The target was the putative Photosystem II 12 kDa extrinsic protein.

Target sequence: MAIVVATLLFGLAGQSSAAAAPLQSDSSRAAAKAKSIPPPEERTDVNRASVAELLKIPGMTPSWAGRIVRFRPYRTKQDLLDRGVLPSDFYDRIKDYVIAHREKQ

Starting binder, a nanobody numbered sequentially along its chain: QVQLVESGGGSVQAGGSLRLSCAASGYTFSDFPTGWFRQAPGKEREGVAALDGFFGKTYYADSVKGRFTVSLDNAKNTVYLQMNSLKPEDTALYYCAALGLYLRNFLSPSIYDYWGQGTQVTVSA

Predicted complex (target, then binder):
Amino acid sequence: MAIVVATLLFGLAGQSSAAAAPLQSDSSRAAAKAKSIPPPEERTDVNRASVAELLKIPGMTPSWAGRIVRFRPYRTKQDLLDRGVLPSDFYDRIKDYVIAHREKQ
Amino acid sequence: QVQLVESGGGSVQAGGSLRLSCAASGYTFSDFPTGWFRQAPGKEREGVAALDGFFGKTYYADSVKGRFTVSLDNAKNTVYLQMNSLKPEDTALYYCAALGLYLRNFLSPSIYDYWGQGTQVTVSA
């Protein structure tokens, strides 16, 4: 996944945000992170999403997307962790981007 | 089309060393758990060593700890088992297993999806 946004913060804007524009401050970076977390109704359904849709999740790769598809279905997104499909650190990074819709809900 | 091919088996005298290799095609070892297992005639298959590529951790059965080392060469997409100070009790068919689940026991054969055909290790007294 390409991180185009970080280009302007490159090297100099580390801790001090001295590159100046309010857009590139720590609060601007925090707001950008908050905006990258979709609301529940826009989250990716791990039971139905295509591999292409899964790849839009930050940090997702083709191998991990294929693994999610391989072990379908999931009762809840917690199954990704409890069944050992994802390691805990990976699950924690993506859990806010996914949901598991069950058949007959 | 995942294929795992073990090599490096053979016959050695007790105290000797061997290095087993597991080369993969259609699969990249760096993402998921990999394990080495062995099965002697009439016995259950048992976990020997495992590598968790995501966390970079290794695991060993008590019977081989300090003598065996598992490692990964990403450039060659190959997992190795270095076996030193071999004993007759190490005689077995050795298997490479891949695509493991992240469950508590990486030395459990039930968590792995892909298996090689095995390479024989025979250690004479």
């Amino acid at each position: 996944m390409a991180i185009v946004v970080a280009t302007l913060l490159f090297g100099l804007a580390g801790q001090s945000s001295a590159a100046a524009a309010p857009l590139q401050s720590d609060s601007s970076r925090a707001a950008a992170k908050a905006k990258s977390i979709p609301p529940p109704e826009e989250r990716t359904d791990v039971n139905r999403a295509s591999v292409a849709e899964l790849l839009k999740i930050p940090g997702m790769t083709p191998s991990w997307a294929g693994r999610i598809v391989r072990f379908r279905p999931y009762r809840t997104k917690q199954d990704l962790l409890d069944r050992g499909v994802l390691p805990s650190d990976f699950y924690d990074r993506i859990k806010d981007y996914v949901i598991a819709h069950r058949e007959k809900q | 089309q995942v294929q795992l091919v073990e090599s490096g088996g053979g016959s050695v005298q007790a105290g000797g060393s061997l290095r087993l290799s597991c080369a993969a095609s259609g699969y990249t070892f760096s993402d998921f758990p990999t394990g080495w297992f062995r099965q002697a005639p009439g016995k259950e298959r048992e976990g020997v060593a495992a590598l968790d590529g995501f966390f970079g951790k290794t695991y060993y059965a008590d019977s081989v700890k300090g003598r065996f080392t598992v490692s990964l060469d990403n450039a060659k997409n190959t997992v190795y088992l270095q076996m030193n100070s071999l004993k007759p009790e190490d005689t077995a068919l050795y298997y490479c297993a891949a695509l493991g689940l992240y469950l508590r026991n990486f030395l459990s054969p039930s968590i792995y999806d892909y298996w090689g055909q095995g390479t024989q290790v025979t250690v004479s007294a």

All structures and binding effects described here were predicted by computation, and none is an experimental finding.

The first design carried Asp31Ser in the binder's CDR1, where the aspartate had hydrogen-bonded to the target's Ser63. The predicted interface after this mutation was much less stable than that of the starting binder. No reliable binding arrangement emerged. Serine can also form hydrogen bonds, so the reach or charge of the aspartate may have been what mattered.

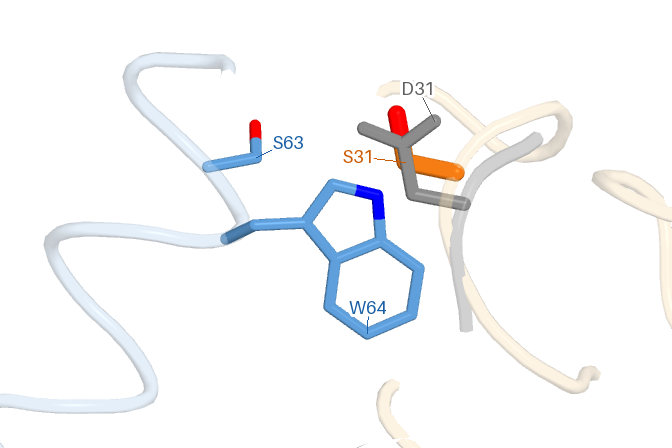
Asp31Ser beside the target's Ser63 and Trp64, with the old side chain in gray, the new one in orange and target residues in blue. Each close-up shows one of several predicted models, with close polar atoms joined by dashes; the text follows the consensus of the predictions, so the two can differ.

The next design combined Leu101Pro and Leu103Tyr in CDR3. Both leucines had rested against the target's Gly84, and Leu101 also touched its Phe71. The takeaway for this pair was that predicted binding deteriorated sharply. The binder found no well-defined position on the target. Proline restricts the backbone and tyrosine adds bulk, so either could have disturbed the loop.

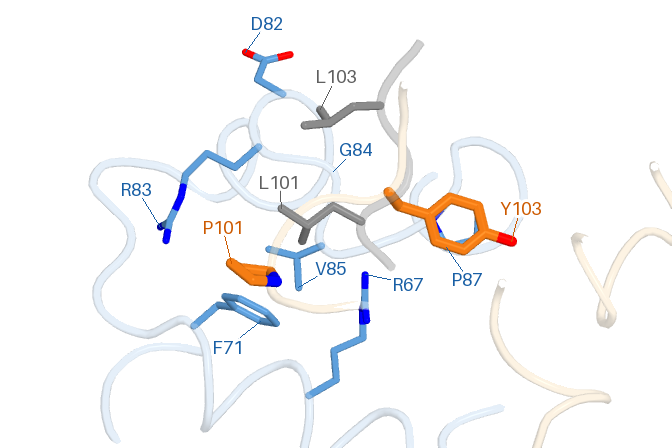
Leu101Pro and Leu103Tyr near the target's Phe71 and Gly84, with the designs superimposed.

Tyr102Gly was then paired with Leu103Phe, next door in CDR3. Tyr102 had packed against the target's Trp64, Gly84, Leu86 and Pro87 and formed a main-chain hydrogen bond with that glycine, which Leu103 also touched. Relative to the starting binder, the mutations were predicted to strongly disfavor complex formation. The placement of the binder became uncertain. Removing a ring from a largely nonpolar site was a likely cause, although the phenylalanine may have contributed.

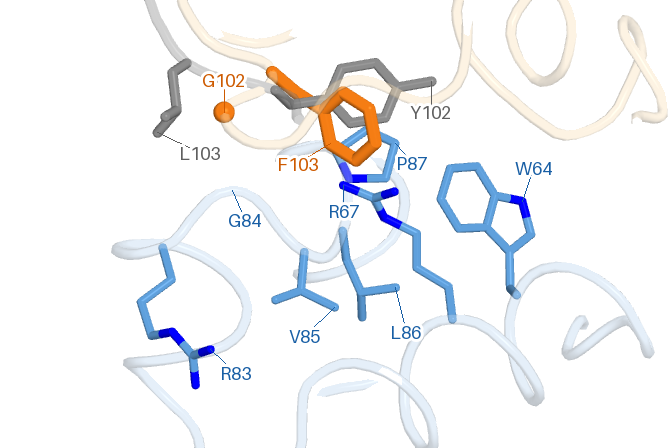
Tyr102Gly and Leu103Phe with the target's Trp64, Gly84, Leu86 and Pro87.

Another design joined Thr28Ile in CDR1 to Tyr114Met in CDR3. Thr28 had made no lasting contact with the target, whereas Tyr114 had hydrogen-bonded to its Arg70. The thing to know about these mutations was that they strengthened the modelled interaction, and both were carried forward in what became the best design so far. Ile28 likewise made no lasting contact, and Met114 only grazed Arg70. The contacts did not explain the gain, nor could it be assigned to either mutation.

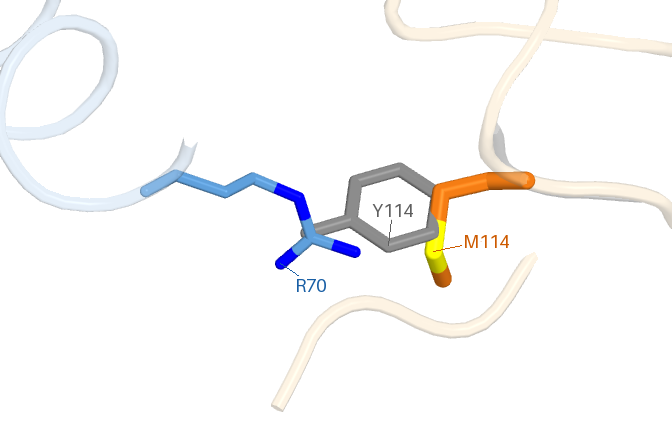
Tyr114Met beside the target's Arg70, with the designs superimposed.

Leu99Glu placed an acid in CDR3, where the leucine had lain against the target's Arg70. The mutation was expected to render the binder more potent than the best design so far, and it was kept. Glu99 formed salt bridges with the target's Arg67 and Arg70 and packed against its Phe71, while the binder's Asp113 gave up its own bridge to Arg70. One carboxylate serving two neighboring arginines probably suited this basic patch better than a hydrocarbon side chain did.

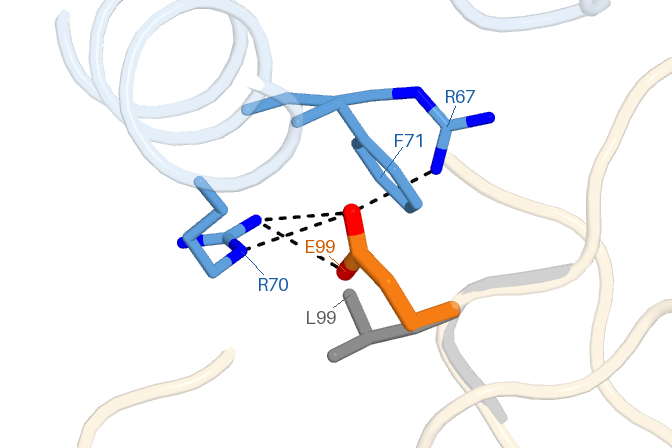
Leu99Glu with the target's Arg67, Arg70 and Phe71.

Phe55Tyr in CDR2 came together with Tyr102Ala in CDR3. Both original rings had touched the target's Pro87, and Tyr102 also engaged its Trp64 and Gly84. The modelled interface after these mutations was far less stable than in the best design so far. No dependable complex was obtained. Alanine, like glycine earlier, presumably left the space of the tyrosine ring unfilled, but the effect of the added hydroxyl at position 55 could not be separated out.

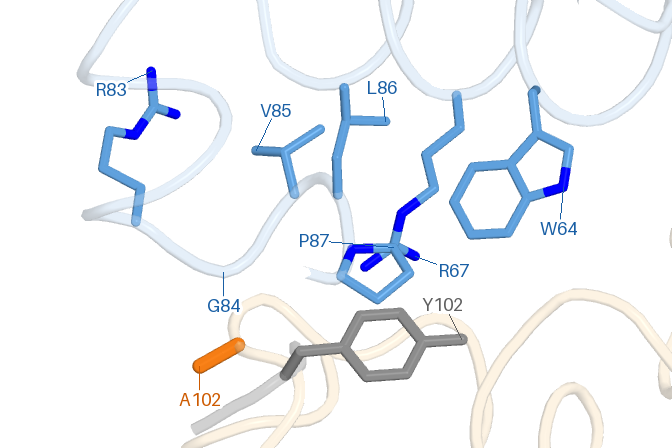
Tyr102Ala near the target's Trp64, Gly84 and Pro87, with the designs superimposed.

Two CDR3 mutations followed, Glu99Lys and Met114Glu. Glu99 had bridged the target's Arg67 and Arg70 and touched its Phe71, while Met114 had brushed Arg70. For this pair, the upshot was a steep decline in predicted binding. Lys99 made a main-chain hydrogen bond to Arg67 but brought its positive charge close to Arg70, and Glu114 found no steady partner. The binder's Asp113 recovered its bridge to Arg70 and its Leu103 met the target's Gly84, yet these apparently could not offset the exchange of attraction for repulsion.

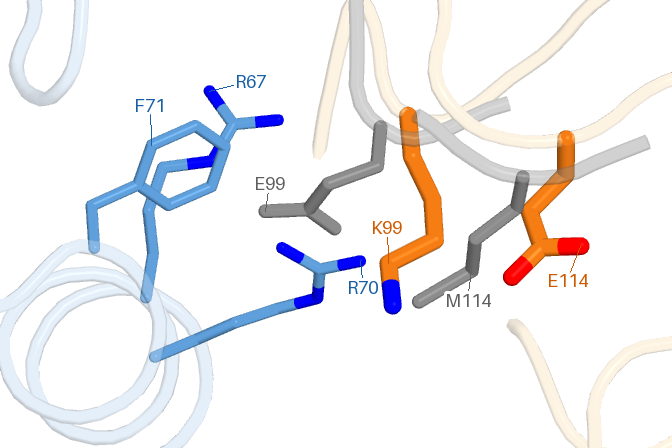
Glu99Lys and Met114Glu with the target's Arg67, Arg70 and Phe71.

Gly100Trp and Leu101Asp altered adjacent CDR3 residues. The backbone of Gly100 had hydrogen-bonded to the target's Arg67, and Leu101 had covered its Phe71 and Gly84. Relative to the best design so far, the pair seemed in the model to disfavor complex formation heavily. The binder lacked a convincing placement. An indole may not have fitted where the backbone approached so closely, and a carboxylate would be a poor partner for a nonpolar surface.

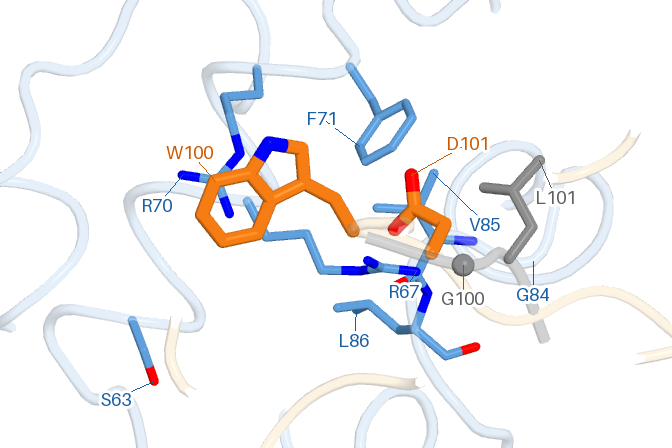
Gly100Trp and Leu101Asp near the target's Arg67, Phe71 and Gly84, with the designs superimposed.

Phe32Ser in CDR1 was combined with Met114Gln in CDR3. The phenylalanine had packed against the target's Ser63, Trp64 and Arg67, and the methionine had lightly touched its Arg70. Notably, these mutations greatly weakened the computed interaction. Ser32 kept only a glancing contact with Arg67, Gln114 had no steady contact, and the binder's Glu99 lost touch with the target's Phe71. The missing ring was the likelier cause, given how much more of the target it had covered.

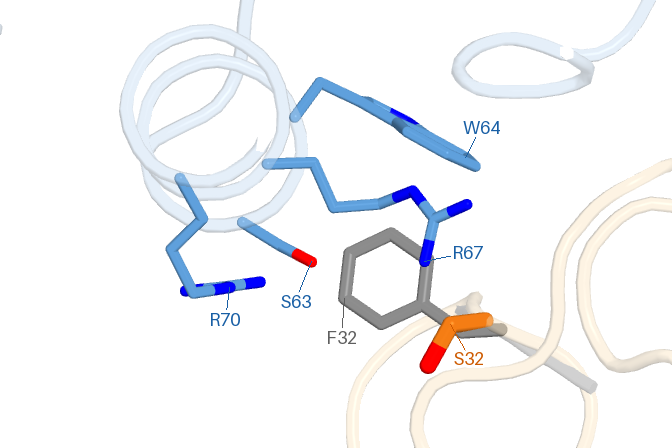
Phe32Ser with the target's Ser63, Trp64, Arg67 and Arg70.

Tyr102Leu was made alone, at the CDR3 residue that had contacted the target's Trp64, Gly84 and Pro87. It was predicted to render the binder far less potent than the best design so far. The complex could not be modelled with confidence. Since leucine is itself hydrophobic and fairly large, the result suggested that this site needed something more specific, probably the breadth and flatness of the ring.

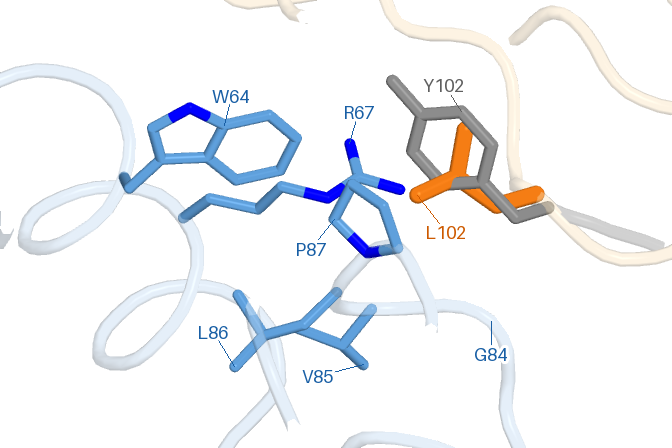
Tyr102Leu with the target's Trp64, Gly84, Leu86 and Pro87.

Phe32Asn and Thr34Ser both lay in CDR1. Phe32 had sat against the target's Ser63, Trp64 and Arg67, while Thr34 had no persistent contact. After these mutations, the predicted interface was markedly less stable. Asn32 nevertheless hydrogen-bonded to all three target residues and packed against Arg67, while Ser34 stayed out of contact. The binder's Asp31 gained packing with Ser63 and a backbone hydrogen bond to Trp64, and its Glu99 left the target's Phe71. The new polar bonds, which must compete with water, seemed a poor substitute for aromatic packing.

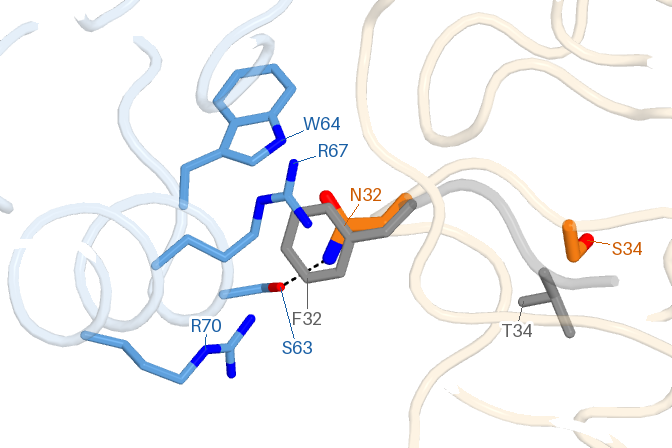
Phe32Asn and Thr34Ser with the target's Ser63, Trp64 and Arg67.

Glu99Gln and Leu101Glu shifted a negative charge along CDR3. Glu99 had paired with the target's Arg67 and Arg70, Leu101 had touched its Gly84, and both had contacted its Phe71. The takeaway here was a severe loss of predicted binding. No trustworthy arrangement of the two proteins was found. Glutamine cannot form salt bridges, and the relocated acid replaced a leucine on a nonpolar patch, so both changes may have been costly.

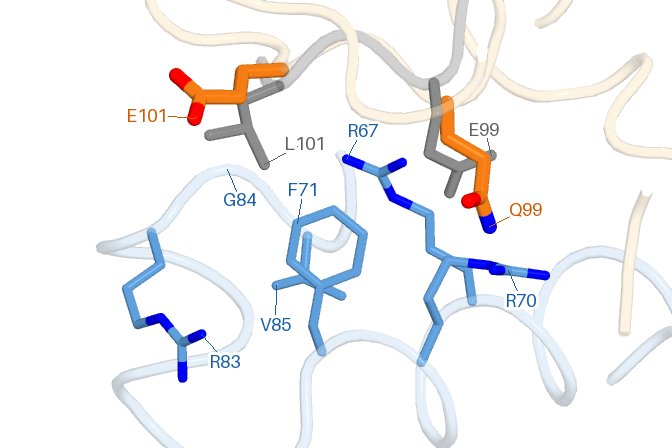
Glu99Gln and Leu101Glu with the target's Arg67, Arg70, Phe71 and Gly84.

Asp31Ile replaced the CDR1 aspartate, which in the best design so far hydrogen-bonded to the target's Ser63 and packed against its Trp64. Relative to that design, the mutation was computed to strongly disfavor complex formation. Ile31 retained only the Trp64 contact. Elsewhere, the binder's Leu103 met the target's Gly84, Asp113 bridged to the target's Arg70, and Glu99 parted from the target's Phe71. Together with the serine result, this suggested a preference for the carboxylate that neither a small polar group nor a hydrophobic one could satisfy.

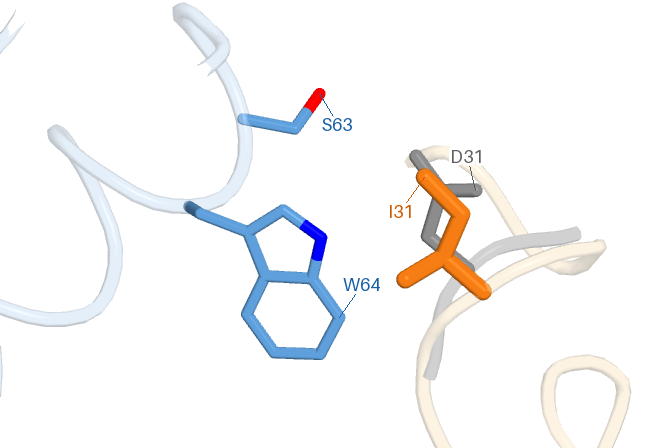
Asp31Ile beside the target's Ser63 and Trp64, with the designs superimposed.

Tyr27Asn in CDR1 accompanied Phe54Leu in CDR2. Tyr27 had skimmed the target's Arg70, and Phe54 had packed against its Trp64 and Pro87. The main point about this pair was that it weakened the predicted interaction. Asn27 made no steady contact, and Leu54 scarcely reached either of its former partners. The binder's Leu101 and Leu103 picked up the target's Val85 and Gly84, respectively, while Glu99 lost the target's Phe71. Thinner packing at position 54 was a plausible cause, though it was not isolated.

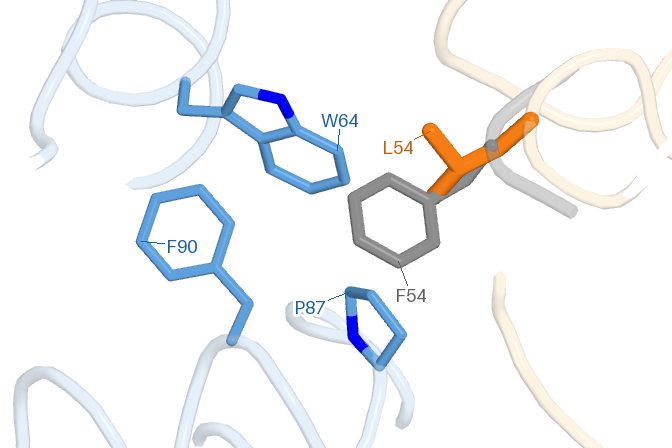
Phe54Leu with the target's Trp64, Pro87 and Phe90.

Phe32Asn was then made by itself, removing the CDR1 ring from the target's Ser63, Trp64 and Arg67. The mutation was expected to leave the binder much less potent than the best design so far. This time no clear binding arrangement appeared. The substitution thus sufficed for a large predicted loss without Thr34Ser, supporting the inference that the ring was needed.

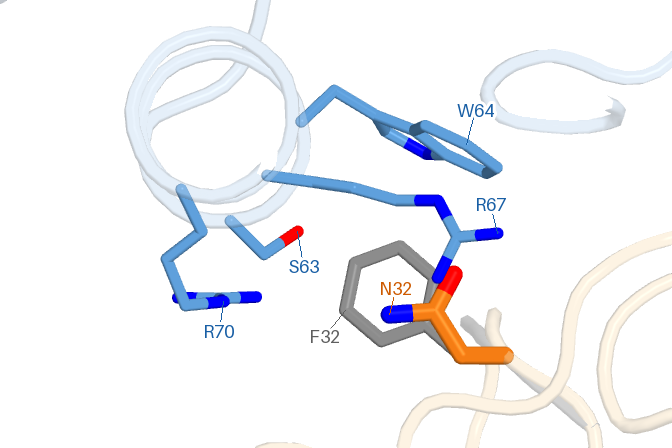
Phe32Asn near the target's Ser63, Trp64 and Arg67, with the designs superimposed.

Ser30Gly in CDR1 was paired with Phe54Tyr in CDR2. Ser30 had no regular contact with the target, and Phe54 had rested on its Trp64 and Pro87. The modelled interface after these mutations was more stable, and both were carried forward in the new best design so far. Tyr54 kept the old contacts, added packing against the target's Asp89 and Phe90, and hydrogen-bonded to its Asp89 and Arg93. Gly30 made no steady contact, and the binder's Asp31 lost its hydrogen bond to the target's Ser63, so that bond alone could not explain the preference for aspartate. A ring tipped with a hydroxyl probably suited this nonpolar patch with its charged rim, although the glycine may also have helped.

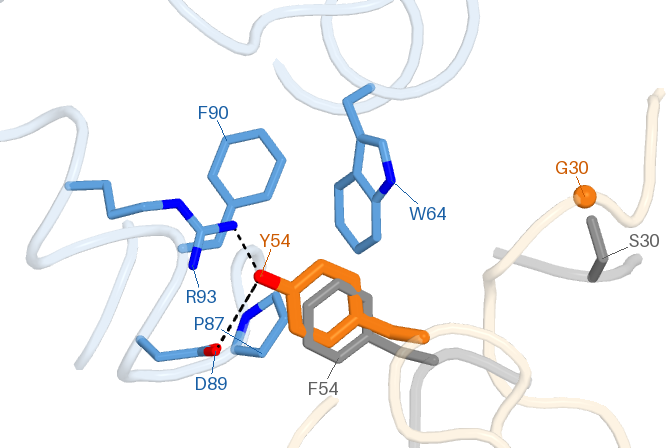
Ser30Gly and Phe54Tyr with the target's Trp64, Pro87, Asp89, Phe90 and Arg93.

The next design held Tyr27Leu in CDR1 and Leu103Glu in CDR3. Tyr27 had just reached the target's Arg70, and Leu103 now packed against its Arg83 and Gly84. The upshot for these mutations was that predicted binding deteriorated. Leu27 still grazed Arg70, while Glu103 traded the packing for a hydrogen bond to the backbone of the target's Ser88 and formed no salt bridge with Arg83. The binder's Asp31 regained its bond to the target's Ser63. The lost packing may have outweighed these bonds, though removing Tyr27 could also have mattered.

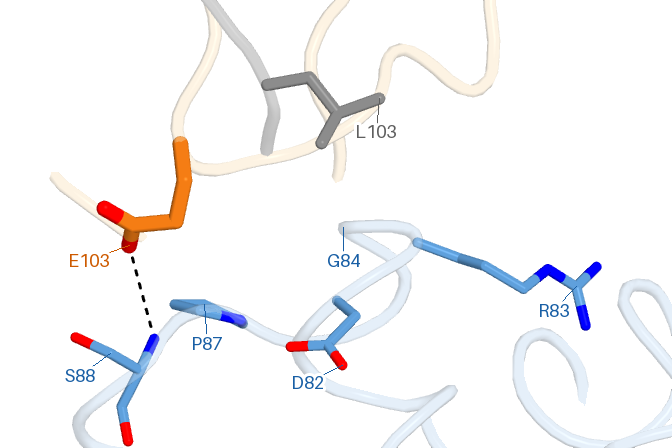
Leu103Glu with the target's Arg83, Gly84 and Ser88.

Phe29Ser and Phe32Asn removed two rings from CDR1. Phe29 had made no consistent contact with the target, whereas Phe32 had covered its Ser63, Trp64 and Arg67. Relative to the best design so far, the pair was predicted to disfavor complex formation by a wide margin. Ser29 brushed Ser63, Asn32 packed only against Arg67, and the binder's Glu99 again lost the target's Phe71. Phe32Asn had already been damaging alone, so the result said little about position 29.

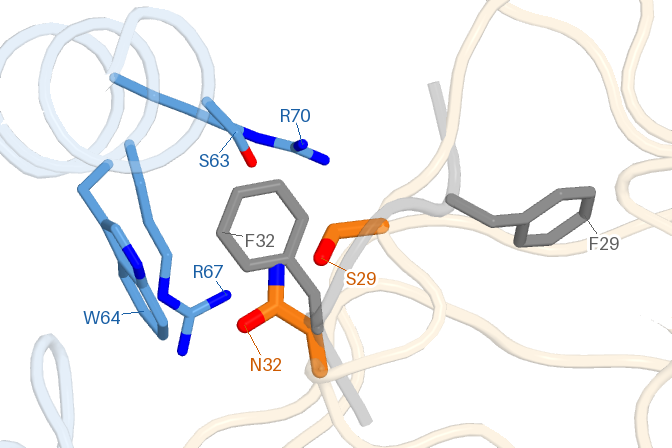
Phe29Ser and Phe32Asn with the target's Ser63, Trp64 and Arg67.

Tyr102Arg and Leu103Asp introduced opposite charges into CDR3. Tyr102 had contacted the target's Trp64, Gly84, Leu86 and Pro87, and Leu103 its Arg83 and Gly84. The thing to know about this pair was that it substantially weakened the modelled interaction. Arg102 preserved the main-chain hydrogen bond to Gly84 and packed against Gly84 and Pro87, but lost Trp64 and Leu86. Asp103 had no steady contact, and the binder's Leu101 gained the target's Val85. Keeping the backbone bond was apparently insufficient once the ring and the neighboring leucine were gone.

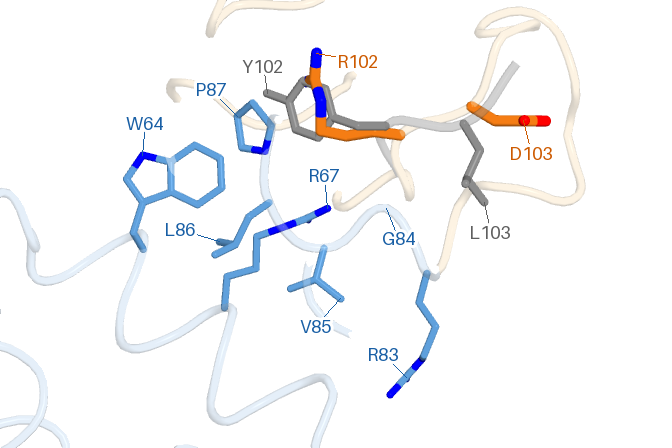
Tyr102Arg and Leu103Asp with the target's Trp64, Arg83, Gly84, Leu86 and Pro87.

The best design overall carried Thr28Ile, Ser30Gly, Phe54Tyr, Leu99Glu and Tyr114Met. It was predicted to bind far better than the starting nanobody, and its interface was modelled with confidence.

Final sequence: QVQLVESGGGSVQAGGSLRLSCAASGYIFGDFPTGWFRQAPGKEREGVAALDGYFGKTYYADSVKGRFTVSLDNAKNTVYLQMNSLKPEDTALYYCAAEGLYLRNFLSPSIYDMWGQGTQVTVSA

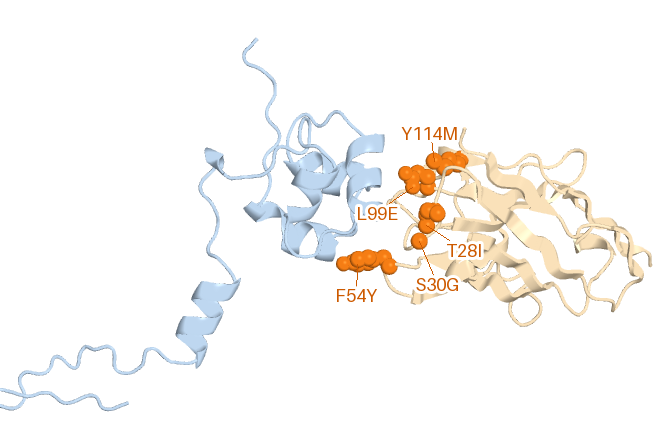
The whole final complex, with the target in pale blue, the binder in pale orange and the side chains that differ from the start as orange spheres.

Against this target, the predictions favored aromatic rings around its Trp64 and Pro87. The binder's Phe32 covered the helical stretch at the target's Ser63, Trp64 and Arg67, and Tyr102 lay against the target's loop from Gly84 to Pro87, with a main-chain hydrogen bond to the glycine. Tyrosine at binder position 54 appeared to extend this packing while bonding to the target's Asp89 and Arg93, with the binder's Phe55 alongside. The predictions also favored an acid at binder position 99, facing the target's Arg67 and Arg70, and retention of the binder's Asp31. Glycine at binder position 100 and leucines at 101 and 103 seemed best kept, although they were changed only in pairs.

The predictions disfavored replacing the rings at binder positions 32 and 102 with small, aliphatic or polar side chains, even when new hydrogen bonds formed. They also argued against a positive charge at position 99 and against acids at 101 and 103, where leucines packed against the target.